# Nanobody replacements against a Rap1a/Tai family immunity protein

The target is a Rap1a/Tai family immunity protein from Erythrobacteraceae, possibly a single domain of it.

Target sequence: MAVAQSTHTEPSFATAGDVLRTCRAESGSVNALICNGYIRGILRRDDLARWMNPTSAYVCEMPEGVTIGQILAVAVKYIDERPENWHFEGTSVALHGIKYAFCTAPSPQVELGD

The binder is a nanobody of 123 residues, numbered sequentially along the chain.

Starting sequence: QVQLQESGGGLVQAGGSLRLSCAASGQTHHESFPGWFRQAPGKEREFVALIAKMEVTQYYADSVQGRFTISRDNAETTVYLQMNSLKPEDTAVYYCAAKHTYRYVPTRVNVYWGQGTQVTVSS

A model of the two together, with the target as the first chain:
């Protein structure tokens, strides 16, 4: 049986440490694809909450031009830098990292190359 | 571009039923959240029901749970709201809506609203 080469363990998002381990995979790998889907899913869930009740969303609307890959990289970086949080629920920490990066200060995403 | 058209509103006595329809024209996506909202005079527009198409899941406001049912046809171009056991507090303009979050960049908030249909529930 062929073993996935980007990681030996099954993908997991239960804890922040699991998210970090799963999502440090090489670009284009199976785990990288799974992680892109994970990020889209948690943002879609937050957007669904905002749609039903604006005060229920945890993160803001993402700035124009921000890609899923960039958001994933931000979440991974946030988790990696904070080992004291690795035991907490993974989606909560990932969303907090996304919120920290994009929702507390303006991002100069518009007019790249100006 | 999506255009939404509601129908089925009207006057009904308390305890009665109405079925609202929302016909969508234009391109829709499986990742959208088609649904129903309502606005009573002097109040903010509030959520009633939606379908998360990708998850094939229905969500309802607490105030309508068990009385209203959201559904869609096989072609997925029409969304229905079956409203049973209607109460005077259900009186409002009902709006069909769809929020499109399809793009790989979730910063594109595309909300499409219908013109609304009046539902009046007399006591």
């Amino acid at each position: 049986m062929a073993v996935a080469q980007s990681t030996h363990t099954e993908p997991s998002f239960a804890t922040a440490g699991d998210v970090l381990r799963t999502c440090r995979a090489e670009s284009g790998s199976v785990n990288a694809l799974i992680c892109n889907g994970y990020i889209r899913g948690i943002l879609r869930r937050d957007d669904l909450a905002r749609w039903m009740n604006p005060t229920s969303a945890y993160v803001c609307e993402m700035p124009e031009g921000v890609t899923i890959g960039q958001i994933l990289a931000v979440a991974v970086k946030y988790i990696d830098e904070r080992p004291e949080n690795w035991h907490f629920e993974g989606t909560s920490v990932a969303l907090h990292g996304i919120k920290y990066a994009f929702c507390t200060a303006p991002s100069p995403q518009v007019e790249l190359g100006d | 571009q999506v255009q939404l058209q509601e129908s089925g509103g009207g006057l009904v006595q308390a305890g009665g039923s109405l079925r609202l329809s929302c016909a969508a024209s234009g391109q829709t996506h499986h990742e959208s959240f088609p649904g129903w909202f309502r606005q009573a005079p002097g109040k903010e527009r509030e959520f009633v029901a939606l379908i998360a198409k990708m998850e094939v899941t229905q969500y309802y406001a607490d105030s309508v749970q068990g009385r209203f049912t959201i559904s869609r046809d096989n072609a997925e171009t029409t969304v229905y709201l079956q409203m049973n056991s209607l109460k005077p507090e259900d009186t409002a303009v009902y709006y069909c809506a769809a929020k499109h979050t399809y793009r790989y960049v979730p910063t594109r908030v595309n909300v499409y609203w219908g013109q609304g249909t009046q539902v009046t529930v007399s006591s």

The target's site includes a helical stretch from R40 to M52, a loop from C60 to T67, and the helical residues I68 and I71. Each step makes replacements in the binder and compares the result with the template, the best design so far. All structures and binding effects are computed rather than measured, and may be mistaken.

## Step 1

Problem: Do K99->H and R108->N in CDR3 disrupt association with the target?

Solution: Yes, association is predicted to suffer. K99 forms salt bridges with target D47 and E61, while R108 only grazes target E64. Mostly uncharged histidine probably replaces those bridges poorly, but the variant has no reliable pose to confirm this.

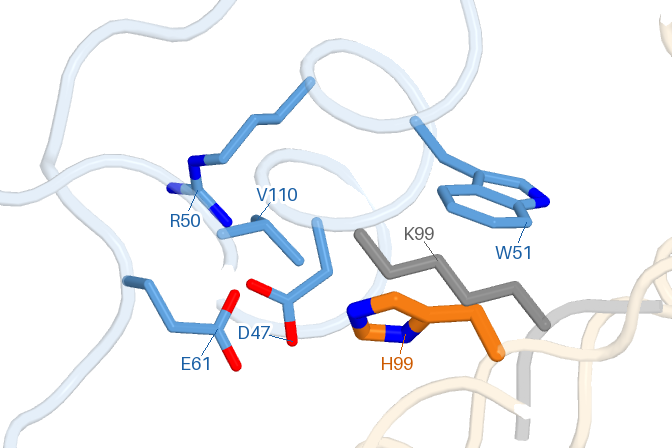
K99->H near target D47, R50, W51 and E61, with the old side chain gray, the new one orange and target residues blue. In every panel, a dashed line is a polar contact in that particular model; the discussion ignores those that don't recur across predictions.

## Step 2

Problem: How should the CDR3 variant V111->L rank against the template?

Solution: Below it in predicted binding. V111 rests against target W51. Leucine is also hydrophobic, so its shape may be at fault, though no dependable pose shows how.

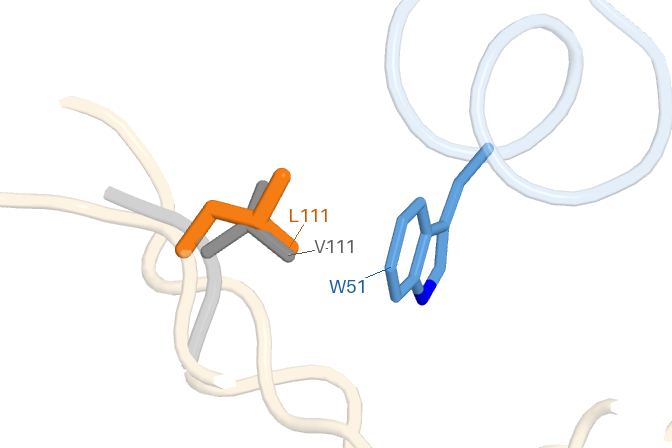
V111->L beside target W51, overlaid on the template's pose.

## Step 3

Problem: Should L50->V in CDR2 with K99->S be avoided?

Solution: Yes, predicted binding drops sharply. L50 touches target L48, W51 and M52. Shortening both side chains may sacrifice packing and salt bridges together, and the binder cannot be placed with confidence.

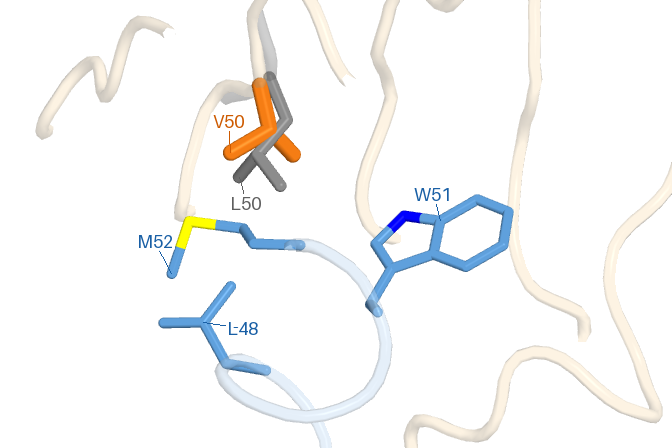
L50->V near target L48, W51 and M52, overlaid on the template's pose.

## Step 4

Problem: Is the effect of E55->Y, K99->I, T107->R and R108->H on affinity positive, negative or null?

Solution: Strongly negative, as modelled. E55 in CDR2 pairs with target R44, while T107 and R108 skim target E64. Removing the salt bridges of both E55 and K99 is a plausible cause, but the pose is unresolved.

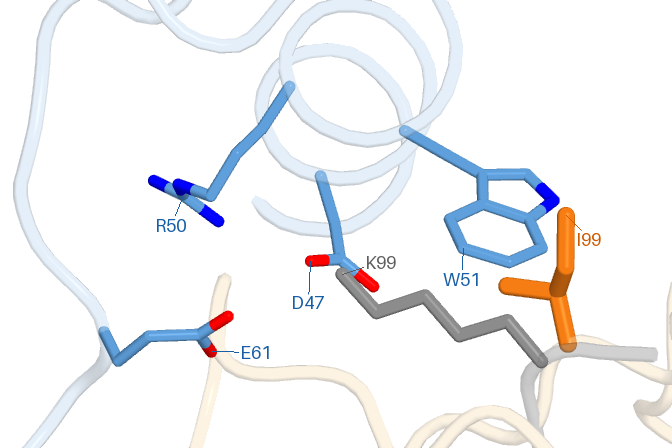
K99->I near target D47, R50, W51 and E61, overlaid on the template's pose.

## Step 5

Problem: Is the CDR3 variant with Y104->R and P106->T better, worse or the same for binding?

Solution: Better, by prediction, and it becomes the template. Position 104 still just brushes target R40 and I68, and position 106 trades a faint contact with target V66 for one with I68. The gains lie nearby: binder T101 hydrogen-bonds to target D47, and binder Y102 settles against target L43 and D47. Removing the rigid proline may let the loop reseat, though neither replacement is tested alone.

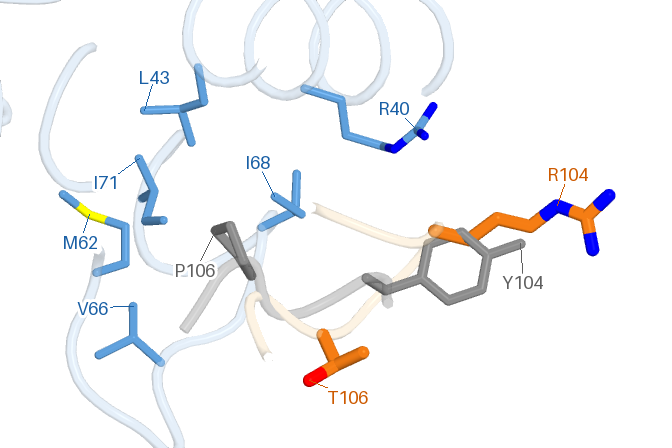
Y104->R and P106->T near target R40, L43, M62, V66 and I68.

## Step 6

Problem: Do E31->I in CDR1 and Y102->L disrupt association?

Solution: Yes, severely, in the prediction. E31 has a salt bridge with target R40, and Y102 lies against target L43, R44, D47 and M62. Isoleucine cannot form that bridge, and leucine lacks the broad ring. No credible pose emerges.

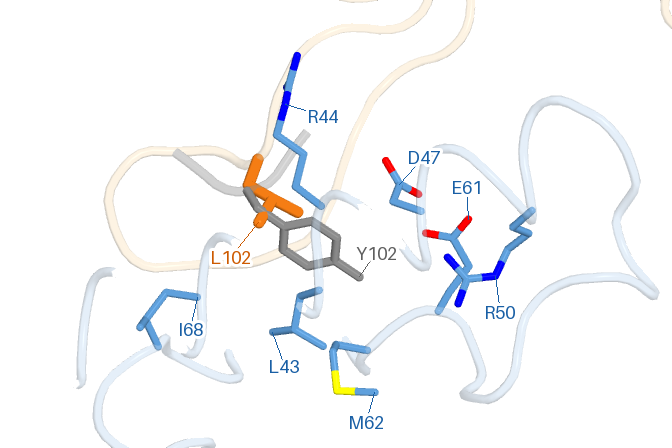
Y102->L near target L43, R44, D47 and M62.

## Step 7

Problem: Where should T101->F with Y102->F rank?

Solution: Below the template in computed binding. Both replacements remove a hydroxyl beside target D47, including the one with which T101 hydrogen-bonds to it. This acidic spot may prefer polar neighbours, although the variant's placement is uncertain.

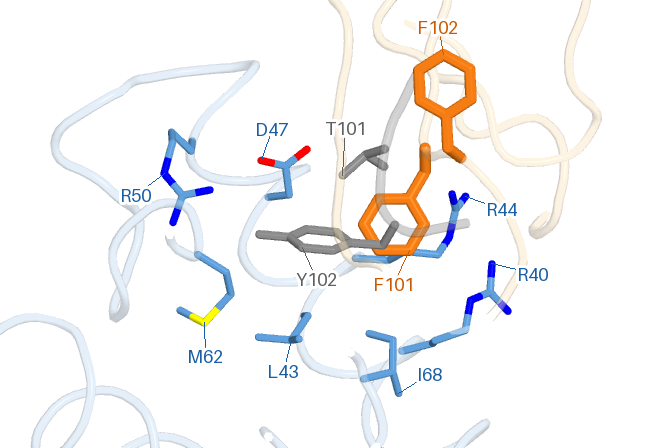
T101->F and Y102->F near target L43, R44 and D47, overlaid on the template's pose.

## Step 8

Problem: Should Y59->S in CDR2 with R104->N be avoided?

Solution: Yes, binding is expected to drop. Y59 covers target L48 and M52, whereas serine hardly reaches M52. Position 104 stays peripheral. Binder A52 and E55 gain packing on target L48 and R44, respectively, apparently too little to replace the ring.

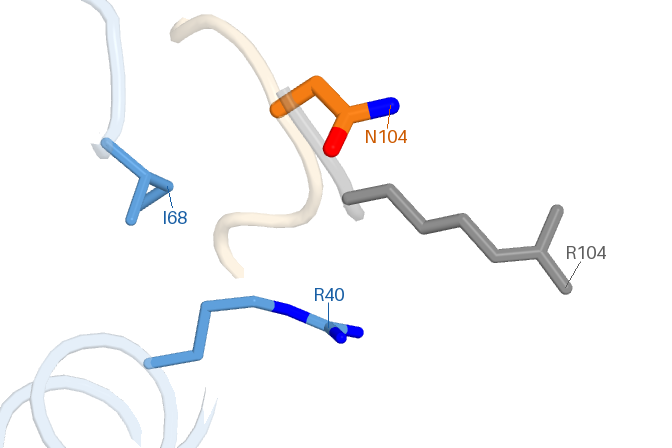
R104->N near target R40 and I68.

## Step 9

Problem: What is the effect of E55->F and Y102->F on affinity?

Solution: Strongly negative in the model, with no trustworthy pose. Phenylalanine cannot keep the salt bridge from E55 to target R44, and position 102 again loses its hydroxyl. Either loss could matter.

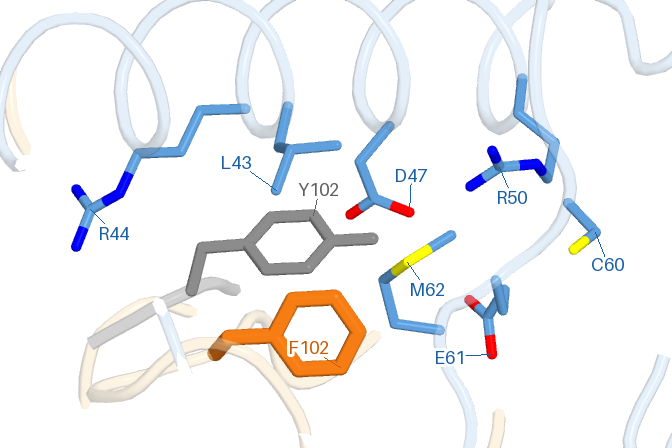
Y102->F near target L43, R44, D47 and M62.

## Step 10

Problem: Is the CDR1 variant S32->W better, worse or the same?

Solution: Much worse in predicted binding, and without a settled pose. S32 has no lasting target contact, so contacts do not explain this. Bulky tryptophan might distort the loop between binder E31 and F33, which both touch the target.

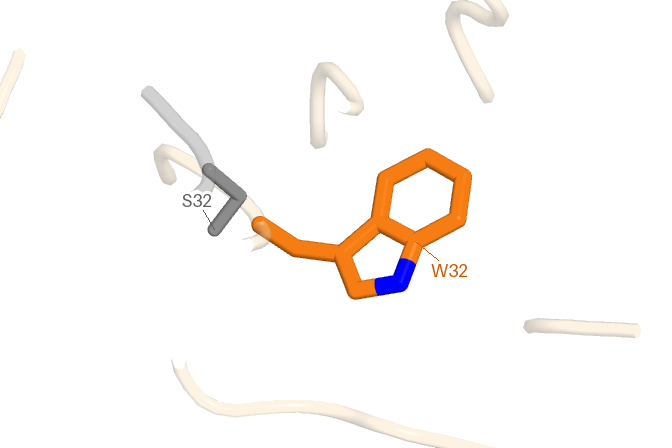
S32->W, with no target residue close enough to draw.

## Step 11

Problem: Do E31->D and V105->I in CDR3 disrupt association?

Solution: No, predicted association is about unchanged, and the template stays. The shorter aspartate loses the salt bridge to target R40, which suggests that bridge is dispensable. Backbone hydrogen bonds survive from position 31 to target R44 and from position 105 to target I68.

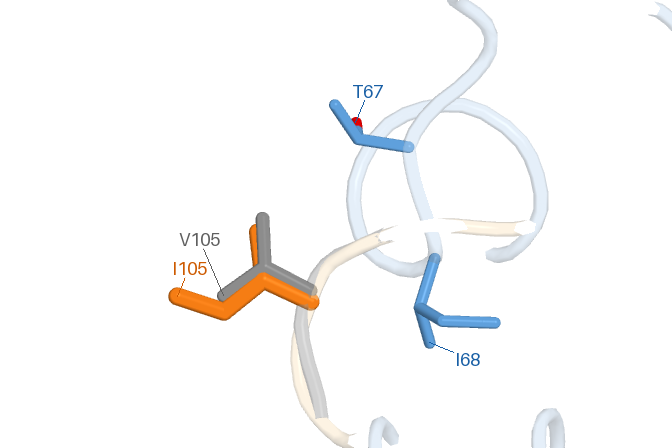
V105->I beside target T67 and I68.

## Step 12

Problem: How should T107->D rank against the template?

Solution: Below it in predicted binding. T107 contacts target M62 and hydrogen-bonds to the backbone of target V66. Aspartate holds neither contact, perhaps because its charge suits this partly hydrophobic, partly acidic loop poorly. The pose shifts: binder T101 loses its bond to target D47, and binder Y102 leaves target L43 and R44 for packing on R40.

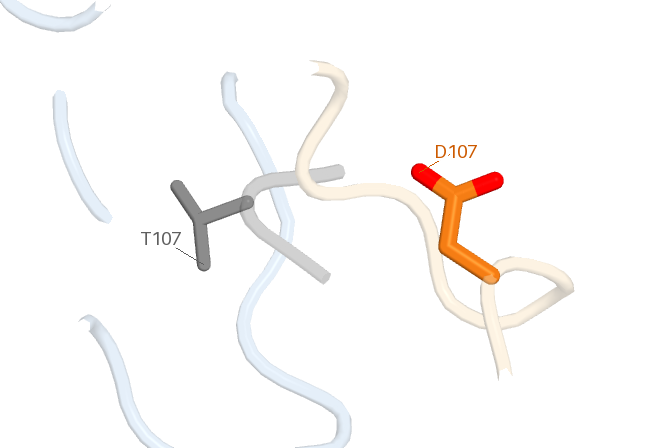
T107->D, with the old binder overlaid on the new pose and no target residue close enough to draw.

## Step 13

Problem: Should F33->P in CDR1 with K99->N be avoided?

Solution: Yes, modelled binding falls steeply, leaving no convincing pose. F33 nestles against target R44, L48 and W51, and its backbone hydrogen-bonds to W51. Proline removes the aromatic ring and constrains that backbone, while asparagine gives up the salt bridges of K99. Both probably contribute.

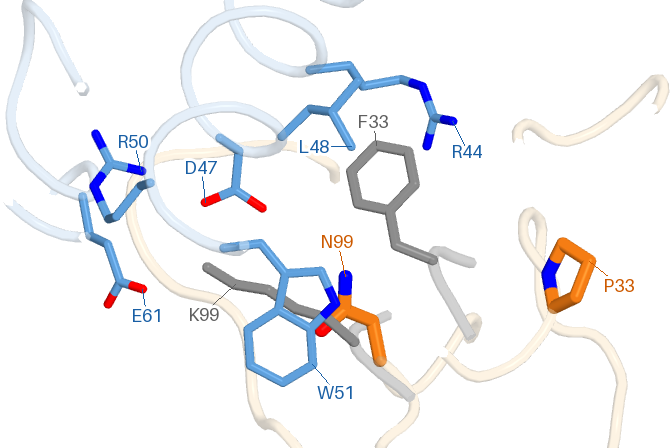
F33->P and K99->N near target R44, D47, L48, W51 and E61, overlaid on the template's pose.

## Step 14

Problem: Is the effect of L50->F, K99->Y, R108->T and V111->Y positive, negative or null?

Solution: Strongly negative for predicted affinity. Three new rings at positions touching target W51 may crowd it. The salt bridges of K99 also go, as does the one R108 now makes with target E64. With no reliable pose, these causes cannot be separated.

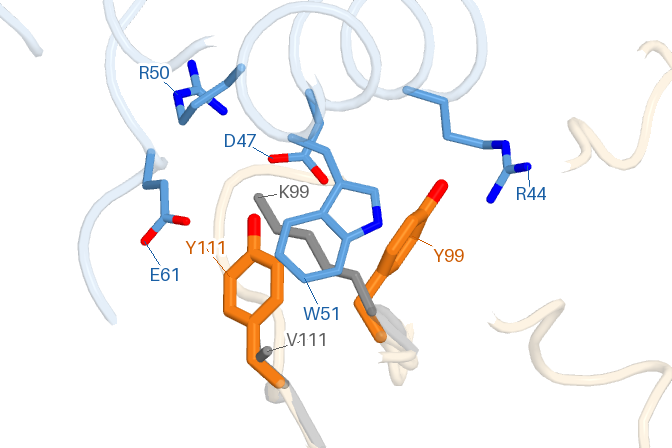
K99->Y and V111->Y near target D47, R50, W51 and E61, overlaid on the template's pose.

## Step 15

Problem: Is F33->Y with Y59->R better, worse or the same?

Solution: About the same in computed binding, so the template stays. Y33 keeps the ring's packing and hydrogen-bonds to target R44, but loses the backbone bond to target W51. R59 retains target M52 but not L48, and binder T101 swaps its bond to target D47 for a backbone bond to R44. Gains and losses seem to cancel.

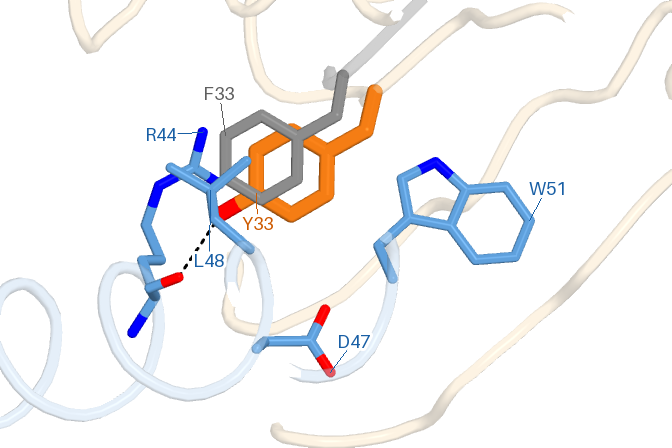
F33->Y near target R44, D47, L48 and W51.

## Step 16

Problem: Do T57->S in CDR2 and K99->R, T101->S and R103->S in CDR3 disrupt association?

Solution: No, association is predicted to improve, and this becomes the template. R99 preserves the salt bridges to target D47 and E61. S101 keeps the bond to D47 and adds a backbone bond to target R44. S103 removes a positive charge near target R40 and bonds to it through its backbone. Position 57 makes no stable contact. Binder A52 gains packing on target L48, while binder V105 loses its bond to target I68. No single replacement can take the credit.

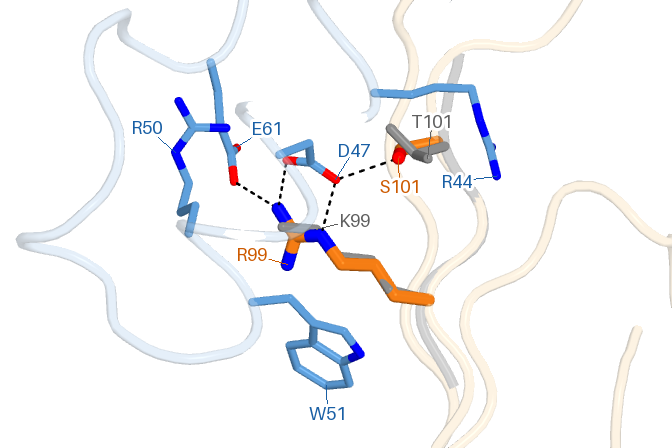
K99->R and T101->S near target R44, D47, R50, W51 and E61.

## Step 17

Problem: How should R99->M, V105->L, T107->Y and V111->Y rank together?

Solution: Level with the template in predicted binding, so they are not kept. M99 forfeits the salt bridges but lies against target D47, L48 and W51. Y107 reaches in to hydrogen-bond with target L43, R44 and D47, and L105 restores the backbone bond to target I68. These gains may offset the lost bridges and some lost CDR1 bonds. Y111 still contacts target W51, so size alone does not explain step 2.

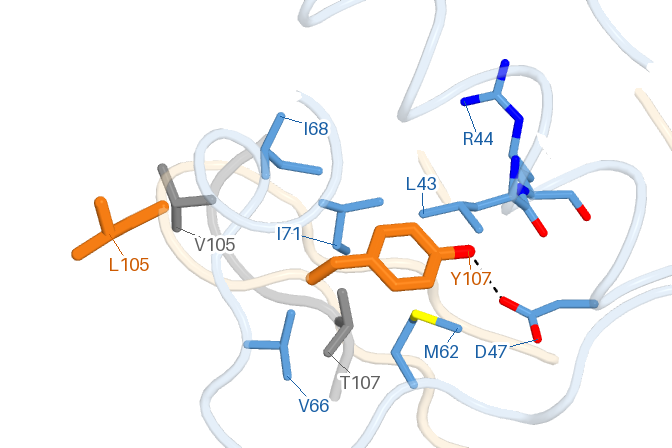
T107->Y and V105->L near target L43, R44, D47, M62, V66 and I68.

## Step 18

Problem: Should L50->T be avoided?

Solution: No, it boosts predicted binding and joins the template. Threonine gives up contact with target L48, stays against W51 and M52, and adds a hydrogen bond to W51. Its hydroxyl is the likely benefit. Similarly sized valine lacks one, although step 3 also changed K99.

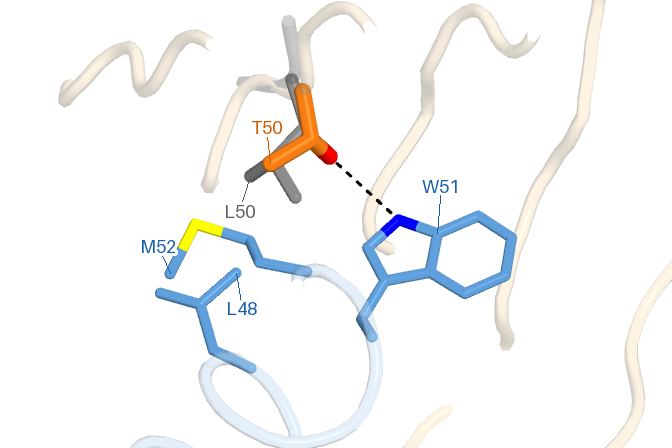
L50->T near target L48, W51 and M52.

## Step 19

Problem: What is the effect of R99->L and Y102->E on affinity?

Solution: Strongly negative, as computed, with no dependable pose. Leucine removes the salt bridges to target D47 and E61. Glutamate replaces a well-packed ring with a negative charge beside D47, which probably repels it.

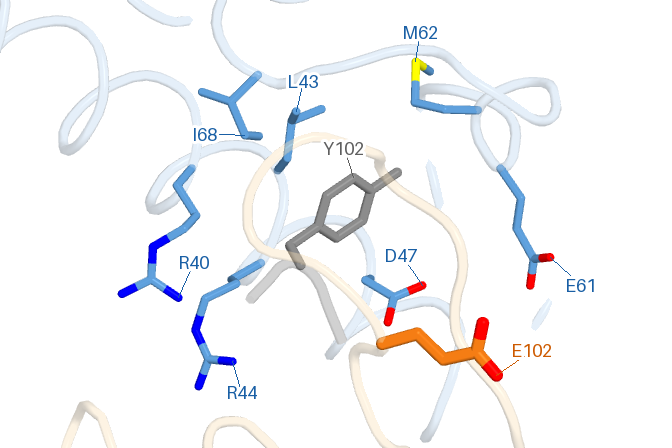
Y102->E near target L43, R44, D47 and M62, overlaid on the template's pose.

## The resulting design

The best design comes from step 18 and carries L50->T, T57->S, K99->R, T101->S, R103->S, Y104->R and P106->T. Its predicted binding is far better than that of the starting design, with moderate confidence in the modelled interface.

Final sequence: QVQLQESGGGLVQAGGSLRLSCAASGQTHHESFPGWFRQAPGKEREFVATIAKMEVSQYYADSVQGRFTISRDNAETTVYLQMNSLKPEDTAVYYCAARHSYSRVTTRVNVYWGQGTQVTVSS

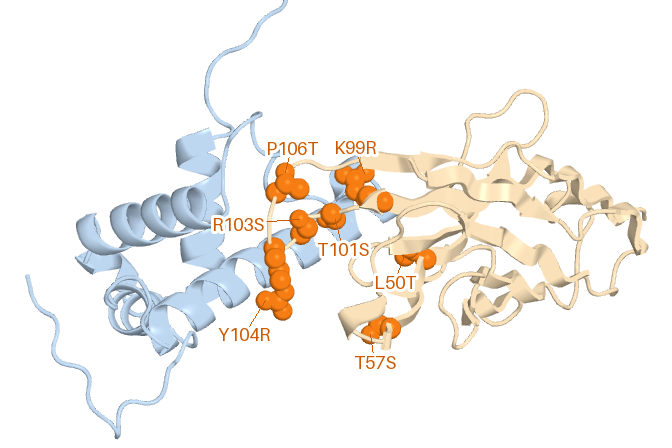
The final complex, with the target pale blue, the binder pale orange and the side chains that differ from the start as orange spheres.

## What this target wants

The predictions favor a mostly hydrophobic surround for target L48, W51 and M52. Binder F33, F37, F47, Y59, A97, V111 and W113 supply it, with threonine at binder position 50 adding a hydrogen bond.

Around the target's charges, they favor arginine or lysine at binder position 99 for D47 and E61, a small hydroxyl side chain at 101 for D47, and glutamate at 55 for R44. Methionine at 99 is tolerated in a variant that also has tyrosine at 107. Binder Y102 spans target L43, R44, D47 and M62, and every variant replacing it fares worse, though always alongside another change. Binder position 107 suits an uncharged side chain that can pack against target M62.

The predictions argue against S32->W, T107->D and V111->L, each tested alone. More tentatively, they discourage removing the rings at binder positions 33 and 59, or giving up the central salt bridges without new contacts to compensate.